# Side-chain changes in an antibody Fv against a BrnT family toxin

Target, a bacterial BrnT family toxin: MRVDELIWDDWNEQHIAEHNVTPDEVEEACQTKPIQARRTRDDKYAVFGTTDSGRYLTVILSSRGRNSYYVVTARDMDVRERATYRKAGK

Starting Fv: VH: QVQLQQSGAELVKPGASVKLSCTPSGFTTKSILLQWVKQRPEQGLEWIGRIFPVYGSIKYDPKFQGKATITADTSSNTAYLQLSSLTSEDTAVYYCASRVFDIEELKIKSYWGQGTTVTVSS VL: DIEMTQSPSSLGVSVGEKVTMSCKSSQNLYHDFRNIQVLAWYQQKPGQSPKLLIYWASNRESGVPDRFTGTGSGTDFTLTISSVKAEDLAVYYCQQHSGNHVTFGAGTKLELK

Predicted complex (target, then binder):
């Protein structure tokens, strides 16, 4: 999976702010290489990444095609997600 | 009680600058979207721009770029609107308005300040 | 830029009449990732701040009477007042909030005959 562009609007920016997540933190988490991602439903993906400050995020994306994605939501990883993510990064 | 409290009326001379404030109170969320809206006497509503005070993300209507500067104090979520190089066309009521998502009711809520009258006269 | 066109600009009515007013957008206001119409209706009474009536084209905000109904989708939207009361005399604005930009319509003024 490759993320070339994230699509932002006031709706998704306001939504992630409820989780104390900024668009910059989402951009950082989605640029971590290699990308760790799982498909959750048709055209949706869970991306697991780390911000520059070391925060572990789960980002839900909806595909727009051509590696462009609408940010559906973003939040801190739960304990199970973080354990899986750190193991996969070995 | 949720409120948007705006600063008081301003009487200013052409060519000056003015800085208006909007302070939210009683909000239970930090994800406040604050907007500035201009209304000239007996005219419609003109959107100036908006800010997310929590991290300072700002957007302007192109019509107001160079005229208006929106800032915020992230500790209080107070937003400011600065208007520069004032002319008689800047005489208006300036509203701040908020859109918030009510997590418990899954609804949008909207709040408006009382408005701040700016009068530009020589 | 998205343009919002309201009609009529003013409307004379009697108490108890049914009223409709139109709002047309230059672009489709459907947000396919959130499944909403990003269209709102505001009421502004003389000397007061605007008040939200309808969000997402058809949802009433809390405390808005049932006589106010928003309908429409895409580019064509309607606000209906089923039986006008004297307290409904105001200017009504439609508003789009697509992306990160807001546009208001020019307003429809509701007046008593």
């Amino acid at each position: 999976m490759r993320v070339d562009e994230l699509i932002w609007d006031d709706w998704n920016e306001q939504h992630i702010a409820e989780h104390n997540v900024t668009p910059d933190e989402v951009e950082e988490a989605c640029q971590t290489k290699p990308i760790q991602a799982r498909r959750t439903r048709d055209d949706k993906y869970a991306v697991f990444g780390t911000t520059d400050s070391g925060r572990y995020l789960t980002v839900i994306l909806s595909s727009r095609g051509r590696n462009s994605y609408y940010v559906v939501t973003a939040r801190d990883m739960d304990v199970r997600e973080r354990a899986t993510y750190r193991k996969a990064g070995k | 009680q949720v409120q948007l409290q705006q600063s008081g009326a301003e009487l200013v001379k052409p060519g000056a600058s003015v800085k208006l404030s909007c302070t939210p109170s009683g909000f239970t969320t930090k994800s406040i979207l604050l907007q500035w809206v201009k209304q000239r006497p007996e005219q419609g509503l003109e959107w100036i721009g908006r800010i997310f005070p929590v991290y300072g993300s700002i957007k302007y209507d192109p019509k107001f770029q160079g005229k208006a500067t929106i800032t915020a104090d992230t500790s209080s979520n107070t937003a400011y609107l600065q208007l520069s190089s004032l002319t008689s066309e800047d005489t208006a009521v300036y509203y701040c308005a908020s859109r918030v998502f009510d997590i418990e009711e899954l609804k949008i809520k909207s709040y408006w300040g009382q408005g701040t009258t700016v009068t530009v006269s020589s | 830029d998205i343009e919002m066109t309201q009609s009529p600009s003013s409307l004379g009515v009697s108490v108890g009449e049914k009223v409709t007013m139109s709002c047309k957008s230059s672009q489709n206001l459907y947000h396919d990732f959130r499944n909403i119409q990003v269209l709102a209706w505001y009421q502004q009474k003389p000397g007061q701040s605007p008040k939200l009536l309808i969000y997402w084209a058809s949802n009433r905000e809390s405390g808005v009477p049932d006589r106010f109904t928003g309908t429409g989708s895409g580019t064509d939207f309607t606000l209906t007042i089923s039986s006008v009361k004297a307290e409904d005399l105001a200017v009504y604005y439609c508003q789009q909030h697509s992306g990160n930009h807001v546009t208001f319509g020019a307003g429809t003024k509701l007046e008593l005959k």

The site centres on the target's helical stretch D10 to H19, flanked by D9 and N20 to P23, with strand residues S62, R64 and Y70 to V72 alongside. Binder residues are marked HC (heavy chain) or LC (light chain) and numbered sequentially along each chain; unmarked residues belong to the target. Every structure and binding outcome here comes from computation, not experiment. Each candidate is made from, and compared with, the best so far, called the working design.

## 1. HC F101->I and LC R34->F

This pair is predicted to improve binding and becomes the working design. In CDR-H3, HC I101 packs against W11 and Q14, where phenylalanine only grazed the target. In CDR-L1, LC F34 gives up arginine's hydrogen bond to Y70 but stays against W11. Nonpolar packing around that tryptophan may explain the gain.

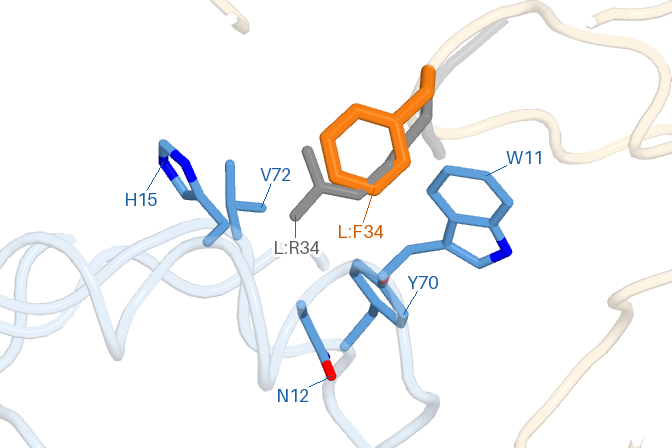
LC R34->F near W11 and Y70, with the old side chain gray, the new one orange and target residues blue. These views use one predicted model apiece and draw its polar contacts as dashes; the text follows the consensus of the predictions, so the two can differ.

## 2. HC S31->N and HC Y55->L

These changes are predicted to impair binding and are dropped. HC N31 in CDR-H1 keeps contact with A17 but loses serine's hydrogen bonds to Q14 and E18, a plausible cost. HC L55 in CDR-H2 covers T22 and P23 as tyrosine did.

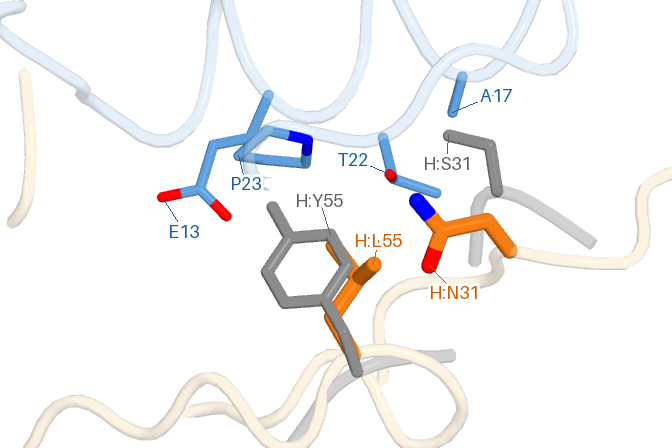
HC Y55->L and HC S31->N near E13, A17, T22 and P23, with the old binder overlaid on the new pose.

## 3. HC I32->S and HC D102->S

The two serines are predicted to boost binding and are kept. Neither makes much contact: HC S32 skims Q14 and HC S102 skims E18. Removing a negative charge near E18 may help, though HC E104 now approaches that glutamate. LC F34 also gains packing against H15 and V72.

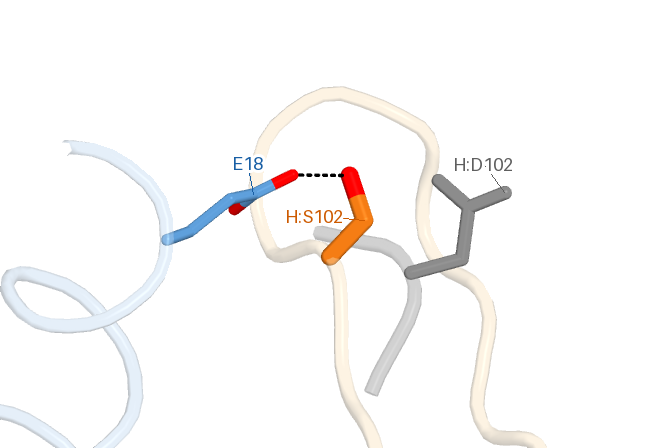
HC D102->S beside E18.

## 4. HC R50->I and HC S57->T

Predicted binding diminishes, and both CDR-H2 changes are discarded. Isoleucine cannot form the salt bridge that HC R50 made with D10. A new bridge from HC K59 to D10 and a hydrogen bond from HC T57 to E13 apparently do not compensate.

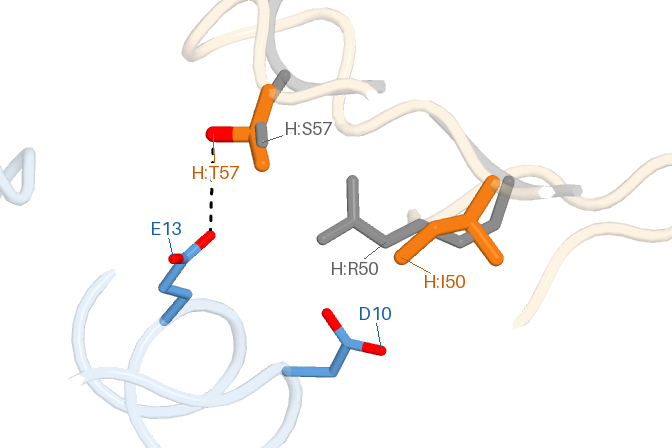
HC R50->I and HC S57->T with D10 and E13.

## 5. HC Y55->L and LC F34->M

This candidate is predicted to impair binding, so the working design stands. HC L55 lacks tyrosine's hydrogen bond to E13. LC M34 retains W11 and Y70 but loses N12, H15 and V72, suggesting that a flexible chain fills this space less well than a ring.

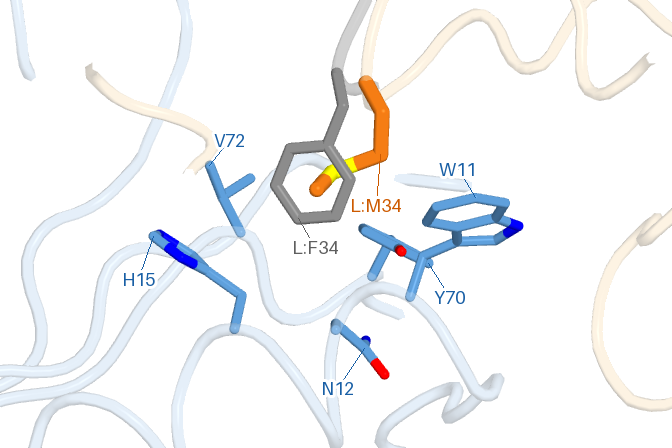
LC F34->M among W11, N12, H15, Y70 and V72.

## 6. LC F33->D and LC N35->K

Together these are predicted to improve binding, and both carry forward. LC F33 lay against S62, R64 and Y70. Aspartate keeps the Y70 contact while adding a hydrogen bond to S62 and a salt bridge with R64, a plausible match for this polar patch. LC K35 makes no lasting contact.

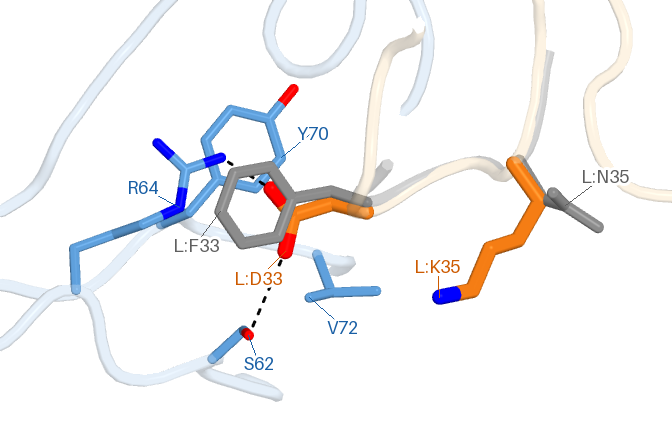
LC F33->D and LC N35->K near S62, R64 and Y70.

## 7. HC F52->G and LC D33->G

The glycines leave predicted binding about level and are not adopted. HC 52 loses its packing against D10, E13 and Q14, and LC 33 loses its bonds to S62 and R64. HC L33 and HC P53 pick up Q14, but the contacts do not explain why such losses cost so little.

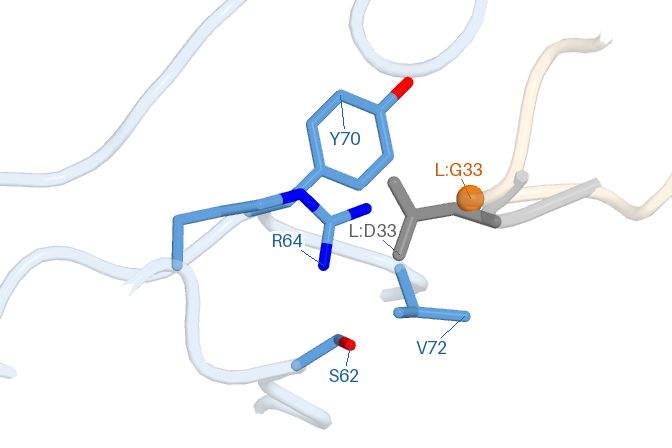
LC D33->G near S62, R64, Y70 and V72.

## 8. HC K30->G and HC L33->V

This CDR-H1 pair is predicted to diminish binding sharply and is rejected. HC K30 only brushed A17 and N20, and glycine makes no stable contact. HC V33 meets Q14, whereas leucine met D10. Neighbouring HC S31 loses its hold on Q14, A17 and E18, which suggests the loop has shifted.

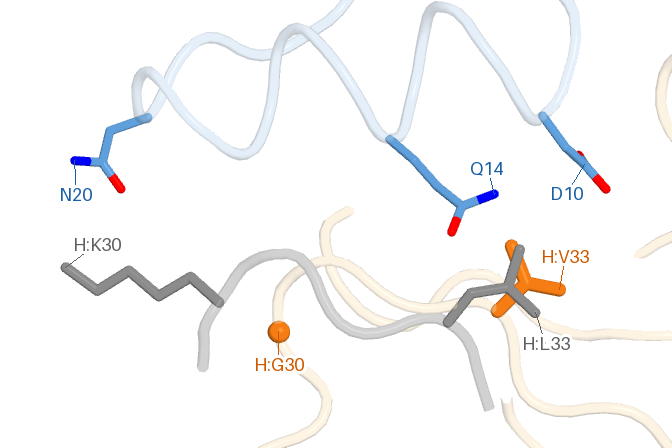
HC L33->V and HC K30->G with D10, Q14 and N20.

## 9. HC I108->E and LC Y30->L

Little change in binding is predicted, and the working design stays. HC 108 only grazes W11 with either side chain, and LC 30 remains off the interface, which may explain the tolerance.

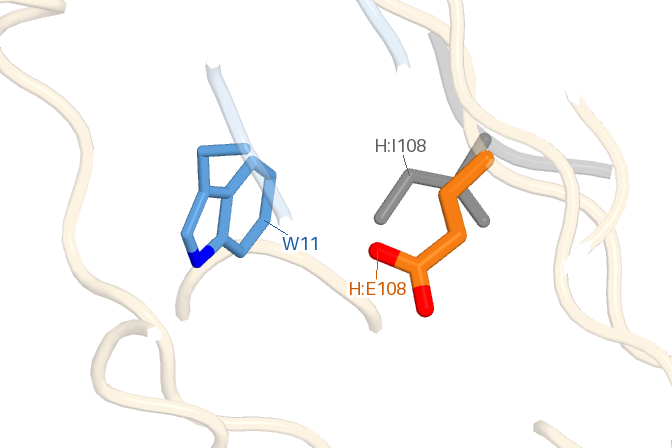
HC I108->E near W11.

## 10. HC Y55->R and LC H31->F

These changes are predicted to impair binding severely and are dropped. HC R55 gains a salt bridge with E13 but forfeits tyrosine's hydrogen bonds to the A17 and V21 backbone, along with packing on A17 and T22. LC F31 still lies against W11 and Y70 but cannot make histidine's hydrogen bonds to D9 and Y70. Either loss could be responsible.

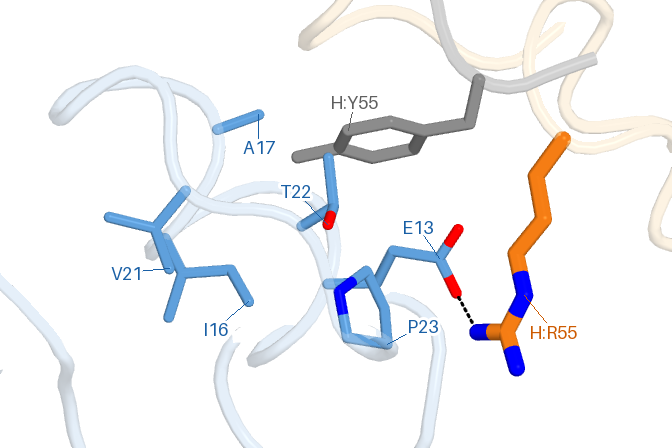
HC Y55->R among E13, A17, V21, T22 and P23.

## 11. HC K30->T and LC N100->S

Predicted binding holds roughly steady, and neither change is kept. HC T30 is as peripheral as lysine was. In CDR-L3, LC S100 hydrogen bonds to D10, perhaps replacing asparagine's bond to that residue's backbone.

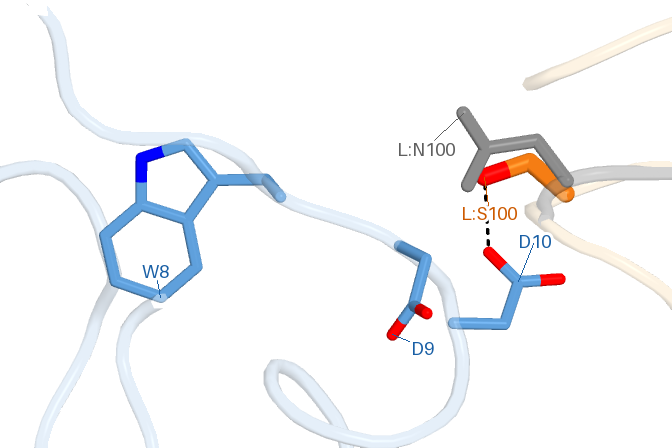
LC N100->S near W8, D9 and D10.

## 12. LC F34->V and LC W56->R

The candidate is predicted to diminish binding and is set aside. LC V34 reaches only W11, giving up N12, H15, Y70 and V72. In CDR-L2, LC R56 loses tryptophan's contact with W11. Reduced aromatic packing is a likely cause.

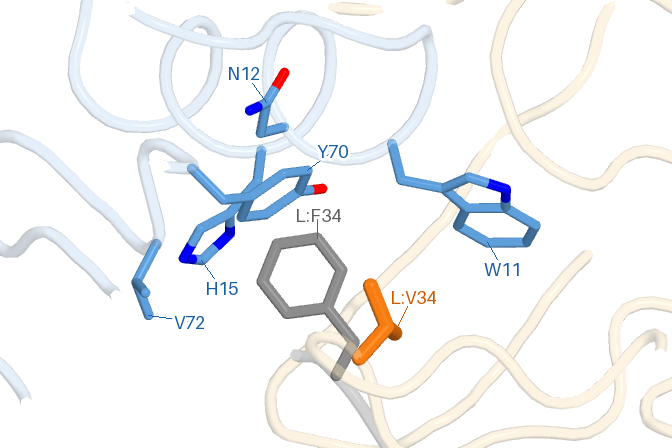
LC F34->V among W11, N12, H15, Y70 and V72.

## 13. HC S32->F and LC W56->E

Here the changes are predicted to impair binding greatly, and neither is retained. LC E56 also fails to contact W11, and LC H97 loses its packing there. HC F32 only skims Q14, as serine did, so the contacts do not fully explain the size of the drop.

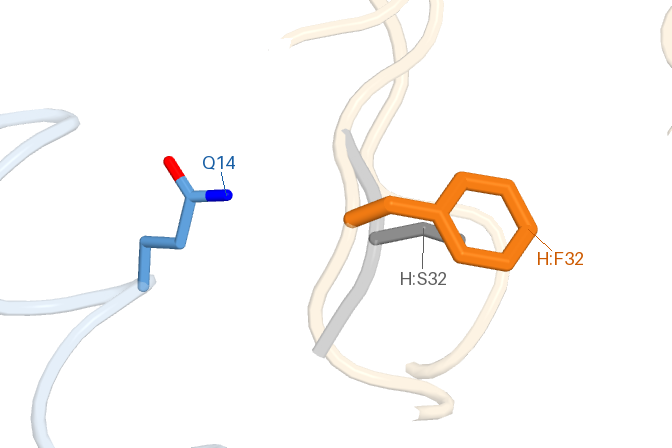
HC S32->F near Q14.

## 14. HC K30->H and HC E104->Q

This pair is predicted to leave binding much the same and is not adopted. HC H30 stays at the rim near N20. HC Q104 loses glutamate's hydrogen bond to H19, which appears dispensable.

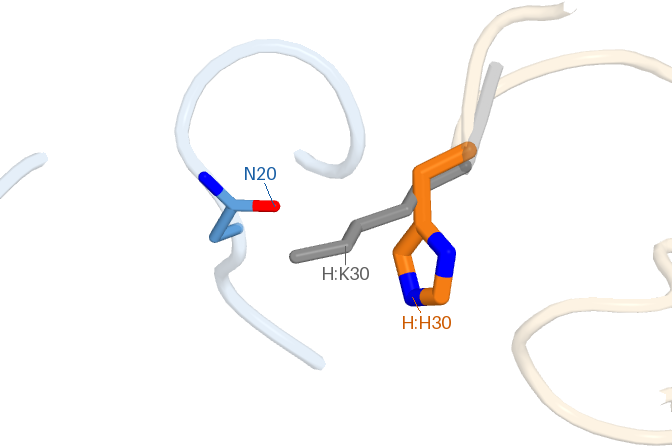
HC K30->H near N20.

## 15. HC L106->G and LC F34->Y

The combination is predicted to boost binding and becomes the working design. LC Y34 preserves the ring's packing against W11, N12, H15, Y70 and V72 and adds a hydrogen bond to the V72 backbone. That bond is a plausible source of the gain. HC 106 has no stable contact before or after, though glycine could act through the shape of CDR-H3.

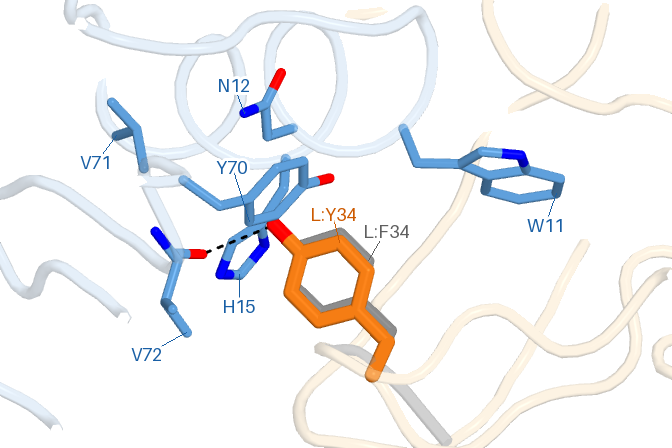
LC F34->Y among W11, N12, H15, Y70 and V72.

## 16. HC R99->L and LC Y34->F

These changes are predicted to diminish binding and are discarded. HC L99 in CDR-H3 loses arginine's packing against W11 and its hydrogen bonds to Q14. LC F34 keeps its packing but, lacking the hydroxyl, loses the bond to V72. Both losses may contribute.

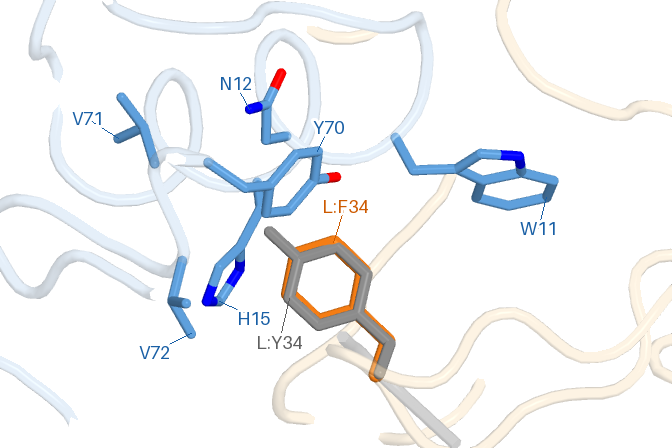
LC Y34->F among W11, N12, H15, Y70 and V72.

## 17. LC I36->D and LC H97->F

This candidate is predicted to impair binding heavily and is rejected. No reliable pose emerges, so its contacts are unknown. LC H97 had packed against and hydrogen bonded to both D10 and W11, while LC I36 lay at the edge of W11. Losing histidine's polar ring or placing a charge beside the tryptophan could be the cause.

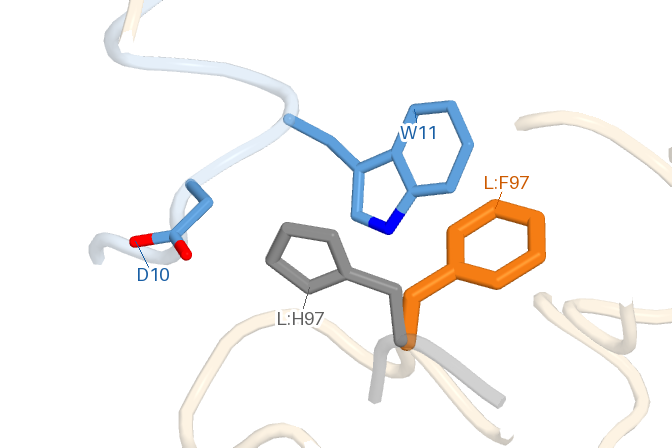
LC H97->F with D10 and W11.

## The best design and what the target wants

Candidate 15 is the best overall, with a confidently modelled interface and far better predicted binding than the start. It carries HC I32->S, F101->I, D102->S and L106->G, and LC F33->D, R34->Y and N35->K.

Final Fv: VH: QVQLQQSGAELVKPGASVKLSCTPSGFTTKSSLLQWVKQRPEQGLEWIGRIFPVYGSIKYDPKFQGKATITADTSSNTAYLQLSSLTSEDTAVYYCASRVISIEEGKIKSYWGQGTTVTVSS VL: DIEMTQSPSSLGVSVGEKVTMSCKSSQNLYHDDYKIQVLAWYQQKPGQSPKLLIYWASNRESGVPDRFTGTGSGTDFTLTISSVKAEDLAVYYCQQHSGNHVTFGAGTKLELK

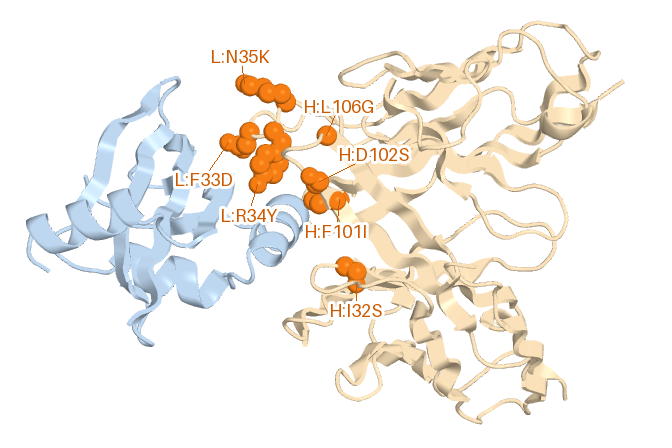
The whole final complex, with the target pale blue, the binder pale orange and side chains that differ from the start as orange spheres.

Because changes came in pairs, individual contributions are inferred. The predictions favor enclosing W11 with aromatic and aliphatic side chains: LC Y34, LC W56, LC V38 and HC I101. LC 34 does best as a ring that spans to H15 and V72 and offers a hydroxyl to the V72 backbone.

Around that core, the predictions favor polar partners: HC R50 and LC H97 for D10, LC H31 for D9 and Y70, and HC S31 and HC R99 for Q14. HC 55 is best left as tyrosine, which combines packing on T22 and P23 with hydrogen bonding. LC D33 suits R64, although it and HC F52 can be lost together at little predicted cost.

The predictions argue against nonpolar replacements for HC R50, HC R99 or the two LC histidines, nonaromatic residues at LC 34 or HC 55, and charges at LC 56. Bulk at HC 32 and trimming HC K30 and HC L33 together also look unfavorable.